Q: The target is a bacterial protein annotated as "Pathogenicity locus".

Target sequence: MYHKDFQRIPGVGKSIARDLWDLGYRSTSDLRCQDPEDMYARLCLIRGGRLDRCLLYVFRCAVYFASETAHDPDLLKWWNWKD

Starting binder: QSLRAKFRKLSPEEQEALRAYLAEFPPEEQESALRFYFENQSEEGRKEMIADLKKKLKKKKKKKQ

Folding the sequences together gives this model.
Amino acid sequence: MYHKDFQRIPGVGKSIARDLWDLGYRSTSDLRCQDPEDMYARLCLIRGGRLDRCLLYVFRCAVYFASETAHDPDLLKWWNWKD
Amino acid sequence: QSLRAKFRKLSPEEQEALRAYLAEFPPEEQESALRFYFENQSEEGRKEMIADLKKKLKKKKKKKQ
Repeated sequence: MYHKDFQRIPGVGKSIARDLWDLGYRSTSDLRCQDPEDMYARLCLIRGGRLDRCLLYVFRCAVYFASETAHDPDLLKWWNWKD
Repeated sequence: QSLRAKFRKLSPEEQEALRAYLAEFPPEEQESALRFYFENQSEEGRKEMIADLKKKLKKKKKKKQ
């Protein structure tokens, strides 16, 4: 139920929706102006280890998605947020 | 099912595009990136991603001509 809202975010499935919930977020709007690096670091602490770096790229895309009312289609592709 | 088995089920064009994407990662991160592709996003996300990667690979091939 809660992860259905998150799954509207590009590239976010059930697994990453659970990650966002565990970080304390409850809706896509809660991601507005959040720090993707902080999100990644906090999740690594919660999970007890290093996570795939691609998760950081998804978080960058997700924060962008939530923070803008109009979107560049290329920036909705999480893989474009790679270093 | 293993990552290798999942990869083999992709079409040859999809395999080529995904390999080109993985080559952009350091060798030690490539298995993790492949696992992320299959295991951490929706089926729709995977389909959109692979279509975009195929487009990018076509552009690279035309640029070399």

A: Every structure and every effect on binding here is a computational prediction, not a measurement.

Q: The first round is M49E, in the binder's fourth helix. Is it expected to keep, gain or lose binding?

A: It is likely to lose a great deal. Met49 lies against the target's Trp78 and Trp79, and with glutamate there the binder has no reliable placement. A flexible, nonpolar side chain suits those rings, whereas a charge is probably costly to bury. The starting design remains the incumbent, the best so far.

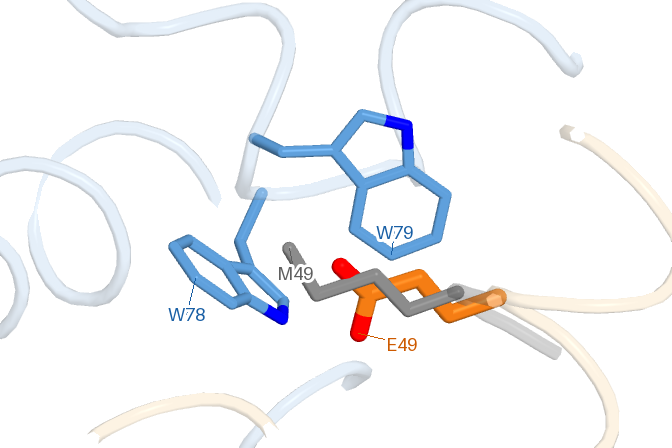
M49E, with the old side chain in gray, the new one in orange and the target's Trp78 and Trp79 in blue. Dashes in these pictures mark polar contacts in a single prediction; the text goes by what most predictions agree on, which may be fewer bonds.

Q: If we introduce F25W, in a loop, together with M49Y, should we expect the binder to improve?

A: No, expect a steep decline. The binder's Phe25 rests against the target's Cys54, Tyr57 and Lys82, and Met49 against the tryptophans, but the variant has no dependable docking position. Both replacements are bulkier and may crowd the interface, though either could be responsible.

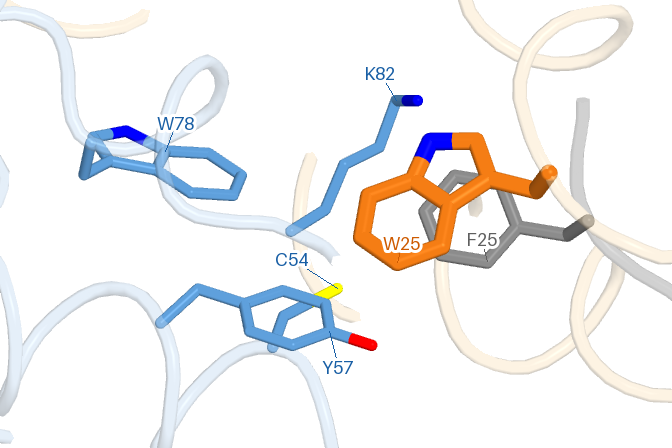
F25W beside the target's Cys54, Tyr57, Trp78 and Lys82.

Q: Judge Y21K, in the second helix, with S42D, in a loop. Does predicted binding drop?

A: Yes, it drops sharply. The binder's Tyr21 leans on the target's Trp79, while Ser42 only grazes the target's Gly13. With both changed, the complex becomes uncertain. Trading an aromatic ring for a charge seems the likelier cause, but the pair leaves that open.

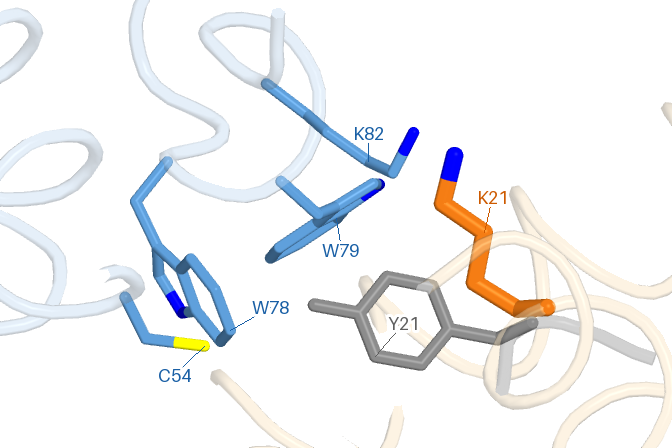
Y21K near the target's Cys54, Trp78, Trp79 and Lys82.

Q: Is S42T alone predicted to bind worse than the incumbent?

A: No, they're comparable. Threonine keeps a hydroxyl, adds a methyl group and gives up serine's faint touch on the target's Gly13, which apparently matters little. The incumbent stays.

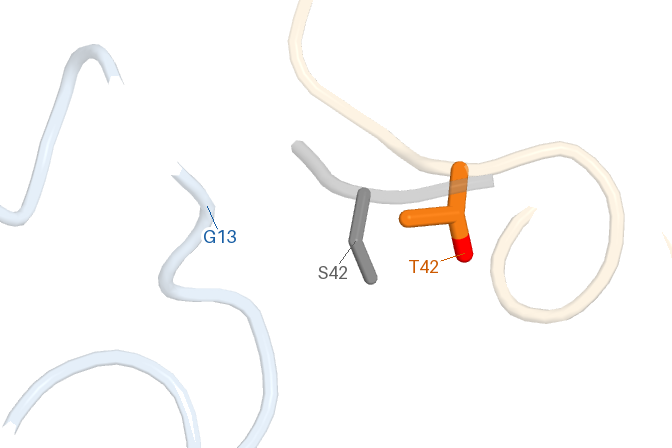
S42T near the target's Gly13.

Q: What is expected of F36E, in the third helix: binding kept, gained or lost?

A: Likely lost, by a wide margin. The binder's Phe36 nestles among the target's Asp52, Cys54, Leu55, Val58 and Trp78, and the variant cannot be placed with confidence. Glutamate would leave this largely nonpolar patch poorly covered and bring a negative charge near that aspartate.

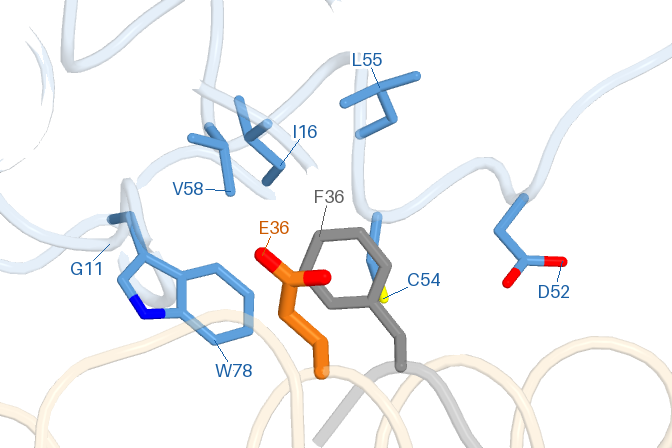
F36E among the target's Ile16, Asp52, Cys54, Leu55, Val58 and Trp78.

Q: Should we expect an improvement from S32I, in the third helix, combined with M49L?

A: No, expect a large decline, with no trustworthy binding arrangement. Isoleucine cannot make the hydrogen bond that the binder's Ser32 forms with the target's Asp52. Leucine stays nonpolar, but its branched shape may fit the tryptophans differently from methionine. The two effects can't be separated here.

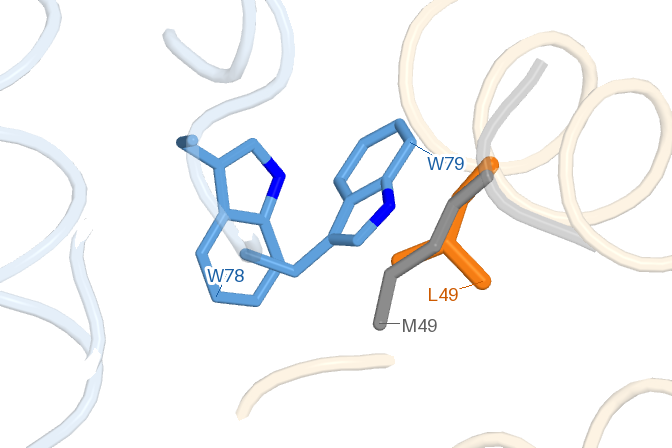
M49L beside the target's Trp78 and Trp79.

Q: Take A33H, also in the third helix. Does modelled binding fall?

A: No, it climbs substantially. The binder's Ala33 only brushes the target's Cys54. His33 sits against both Cys54 and Asp52, and hydrogen-bonds to that aspartate, with backbone bonding involved too. A ring that can both fill space and donate a hydrogen bond plausibly suits this partly polar spot.

Elsewhere, the binder's Asn40 gains a hydrogen bond to the target's Ser15, its Glu24 trades a backbone hydrogen bond with the target's Lys82 for a salt bridge, and its Phe25 loses contact with Cys54. This variant becomes the incumbent.

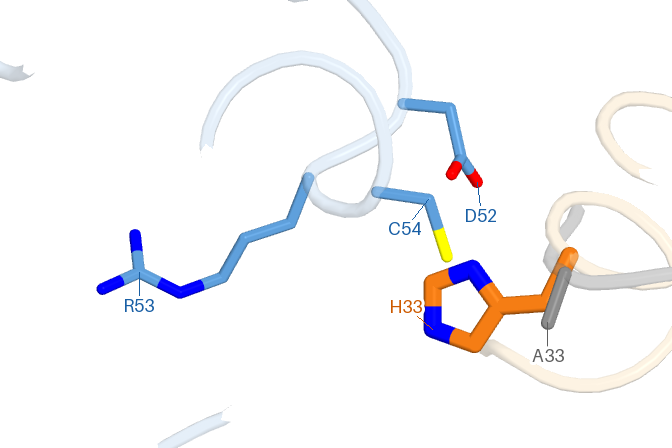
A33H beside the target's Asp52, Arg53 and Cys54.

Q: Is N40Q, in the third helix, with K64Q, near the binder's end, predicted to be worse than that incumbent?

A: No, it's better. The longer Gln40 loses asparagine's hydrogen bond to the target's Ser15 and only skims Ser15 and Ile16. Binder position 64 has no lasting contact before or after. The contacts don't explain the gain, and neither change can take sole credit. Both join His33 in the new incumbent.

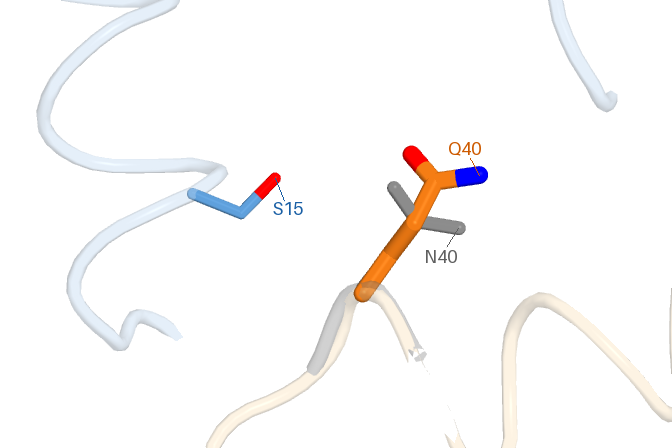
N40Q near the target's Ser15.

Q: Would H33A with M49L be expected to keep, gain or lose binding?

A: It is likely to lose heavily. Back as alanine, binder position 33 gives up its hydrogen bonding and only brushes the target's Asp52 and Cys54, while Leu49 still lies against both tryptophans. The binder's Glu24 and Phe25 return to their starting contacts, and its Lys56 loses a hydrogen bond to the target's Asn80. Removing histidine could account for much of the fall, although leucine may contribute.

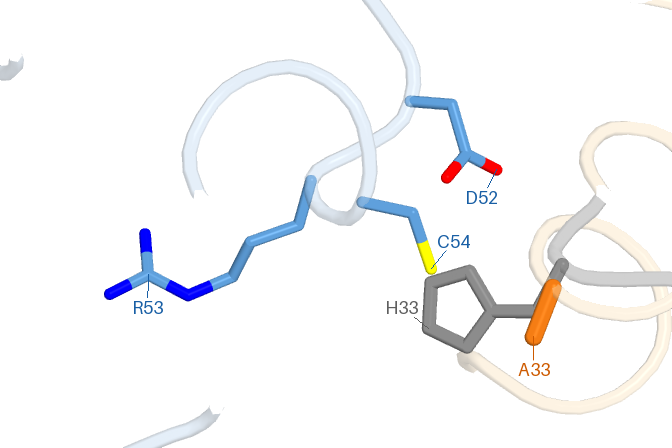
H33A beside the target's Asp52, Arg53 and Cys54.

Q: If we introduce Y21L and F36N, should the predicted binding improve?

A: No, expect a severe decline, with no settled position on the target. The binder loses the ring that meets the target's Trp79, as well as Phe36, whose patch in the incumbent also includes the target's Ile16. Small, polar asparagine seems a poor match for that surface, but either loss could be decisive.

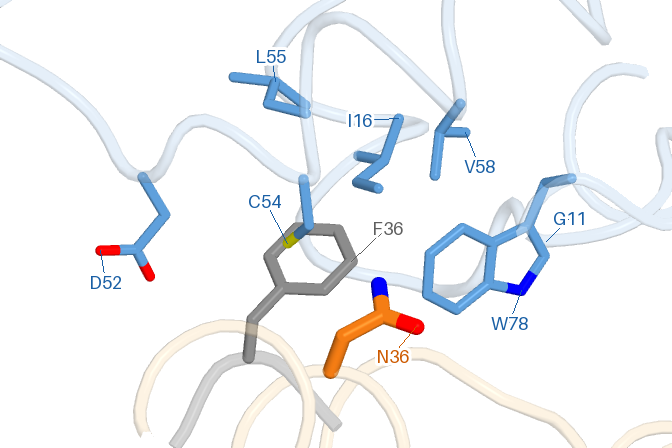
F36N among the target's Ile16, Asp52, Cys54, Leu55, Val58 and Trp78.

Q: Judge Q40L with D52R, in the binder's fourth helix. Does computed binding drop?

A: Yes, it drops far, and the docking becomes unreliable. The binder's own Asp52 sits against the target's Lys77 and Trp79, forming a salt bridge with the first and a hydrogen bond with the second. Arginine would set one positive charge against another. That looks more damaging than replacing the lightly touching Gln40, though neither change is isolated.

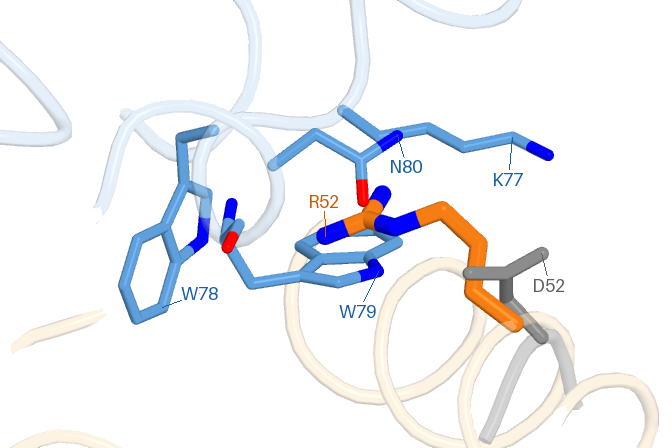
D52R, with the variant laid onto the earlier design's pose, near the target's Lys77, Trp78, Trp79 and Asn80.

Q: Is Y21L by itself predicted to be worse than the incumbent?

A: Yes, much worse. The binder's Tyr21 meets the target's Trp79, but leucine makes no consistent contact. Being nonpolar is apparently not enough, and the ring's reach or flat face may be needed. This change could therefore explain a large decline in the earlier pairing with F36N.

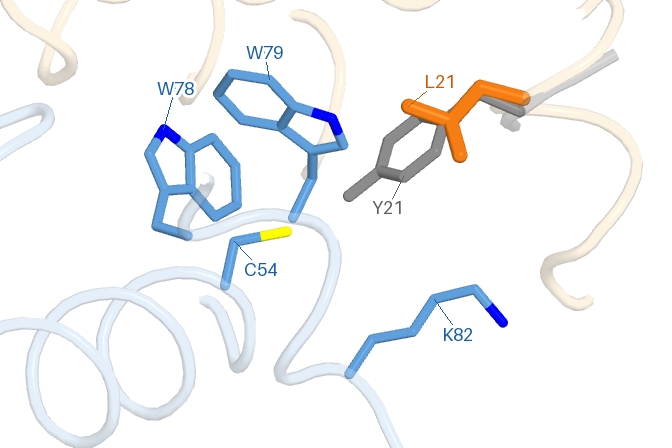
Y21L near the target's Cys54, Trp78, Trp79 and Lys82.

Q: For Q41E, in a loop, with L53P, in the fourth helix, is binding expected to be kept, gained or lost?

A: Likely lost, and badly, with no credible placement left. The binder's Gln41 rests on the target's Trp78 and hydrogen-bonds to it, while Leu53 just reaches the target's Trp79. Glutamate replaces a neutral amide with a charge, and proline tends to break helices, so either could do the damage.

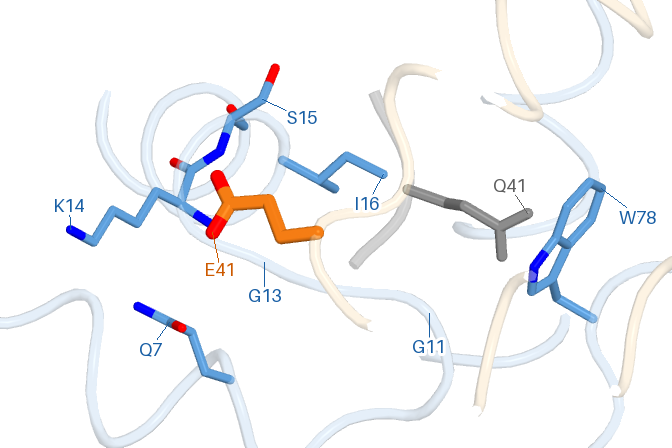
Q41E, with the variant laid onto the earlier design's pose, near the target's Gly11, Gly13, Ser15, Ile16 and Trp78.

Q: Should we expect E24L, in the second helix, with E48K, in the fourth, to improve the binder?

A: No, expect no meaningful change. The binder's Leu24 lies along the target's Lys82 where glutamate forms a salt bridge, and position 48 only grazes the target's Trp79 with either charge. Nonpolar contact with the lysine's chain may substitute for the charge pairing, or the two changes may offset each other. Neither is kept.

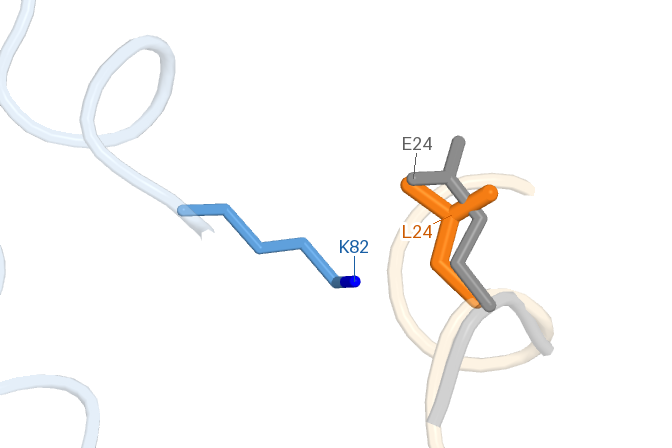
E24L beside the target's Lys82.

Q: Consider L53A. Does predicted binding drop?

A: Yes, it drops, though less drastically than in the other declines. Alanine loses leucine's light touch on the target's Trp79. The binder's Phe25 also loses the target's Tyr57, while its Ser42 gains contact with the target's Gly11. Leu53 may matter by supporting the binder's own packing and holding its neighbors in place.

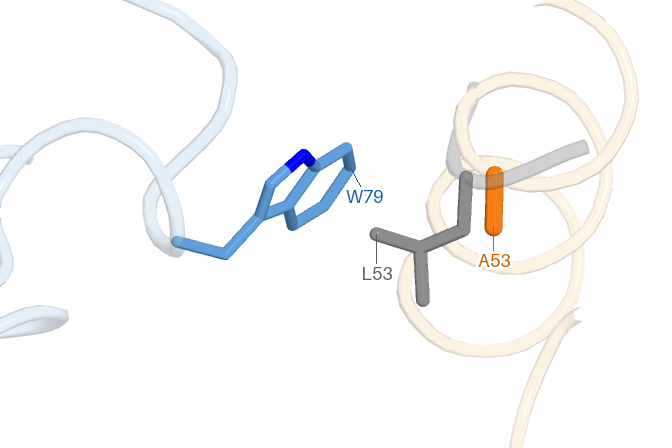
L53A near the target's Trp79.

Q: Is K56E, in the fourth helix, expected to bind worse than the incumbent?

A: No, they're comparable. The binder's Lys56 hydrogen-bonds to the target's Asn80, and glutamate has no stable contact. That bond seems dispensable, perhaps because water can take its place. The incumbent stands.

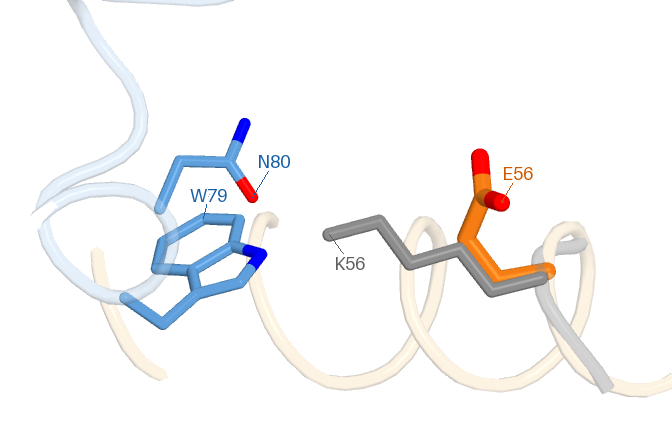
K56E near the target's Trp79 and Asn80.

Q: Which design is best overall?

A: The one carrying A33H, N40Q and K64Q. It is predicted to bind far better than the start, with a confidently modelled interface.

Final sequence: QSLRAKFRKLSPEEQEALRAYLAEFPPEEQESHLRFYFEQQSEEGRKEMIADLKKKLKKKKKKQQ

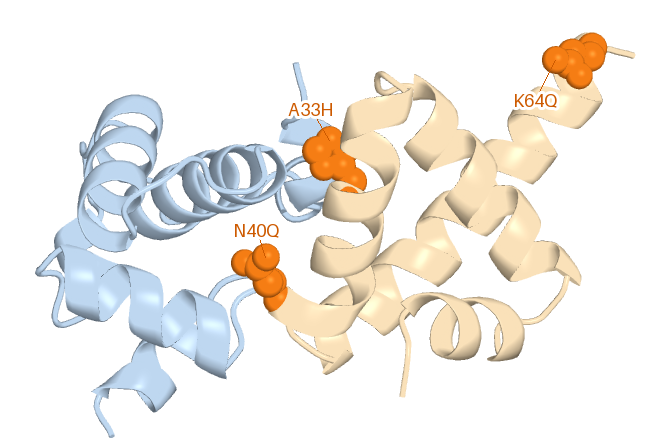
The final complex, with the target in pale blue, the binder in pale orange and the side chains that differ from the start as orange spheres.

Q: What does this target want from a binder?

A: The predictions favor covering its nonpolar surfaces with well-fitting side chains. On the binder, that means phenylalanine at 36 for the patch around the target's Leu55 and Val58, tyrosine at 21 for Trp79, and methionine at 49 for Trp78 and Trp79. They also favor histidine at 33, hydrogen-bonding to the target's Asp52, which gives the clearest gain, and leucine at 53 as likely support.

The binder's Phe25, Ser32, Gln41 and Asp52 supply further aromatic contact, hydrogen bonds and a salt bridge. They look worth keeping, though each is only changed alongside another residue. Glutamines at 40 and 64 are favored as a pair, while positions 24, 42, 48 and 56 appear to tolerate some substitution.

The predictions argue against acidic side chains at 36 or 49 and against shrinking 21, 33 or 53. Less certainly, they discourage extra bulk at 25 and 49, proline in the fourth helix and a positive charge facing the target's Lys77.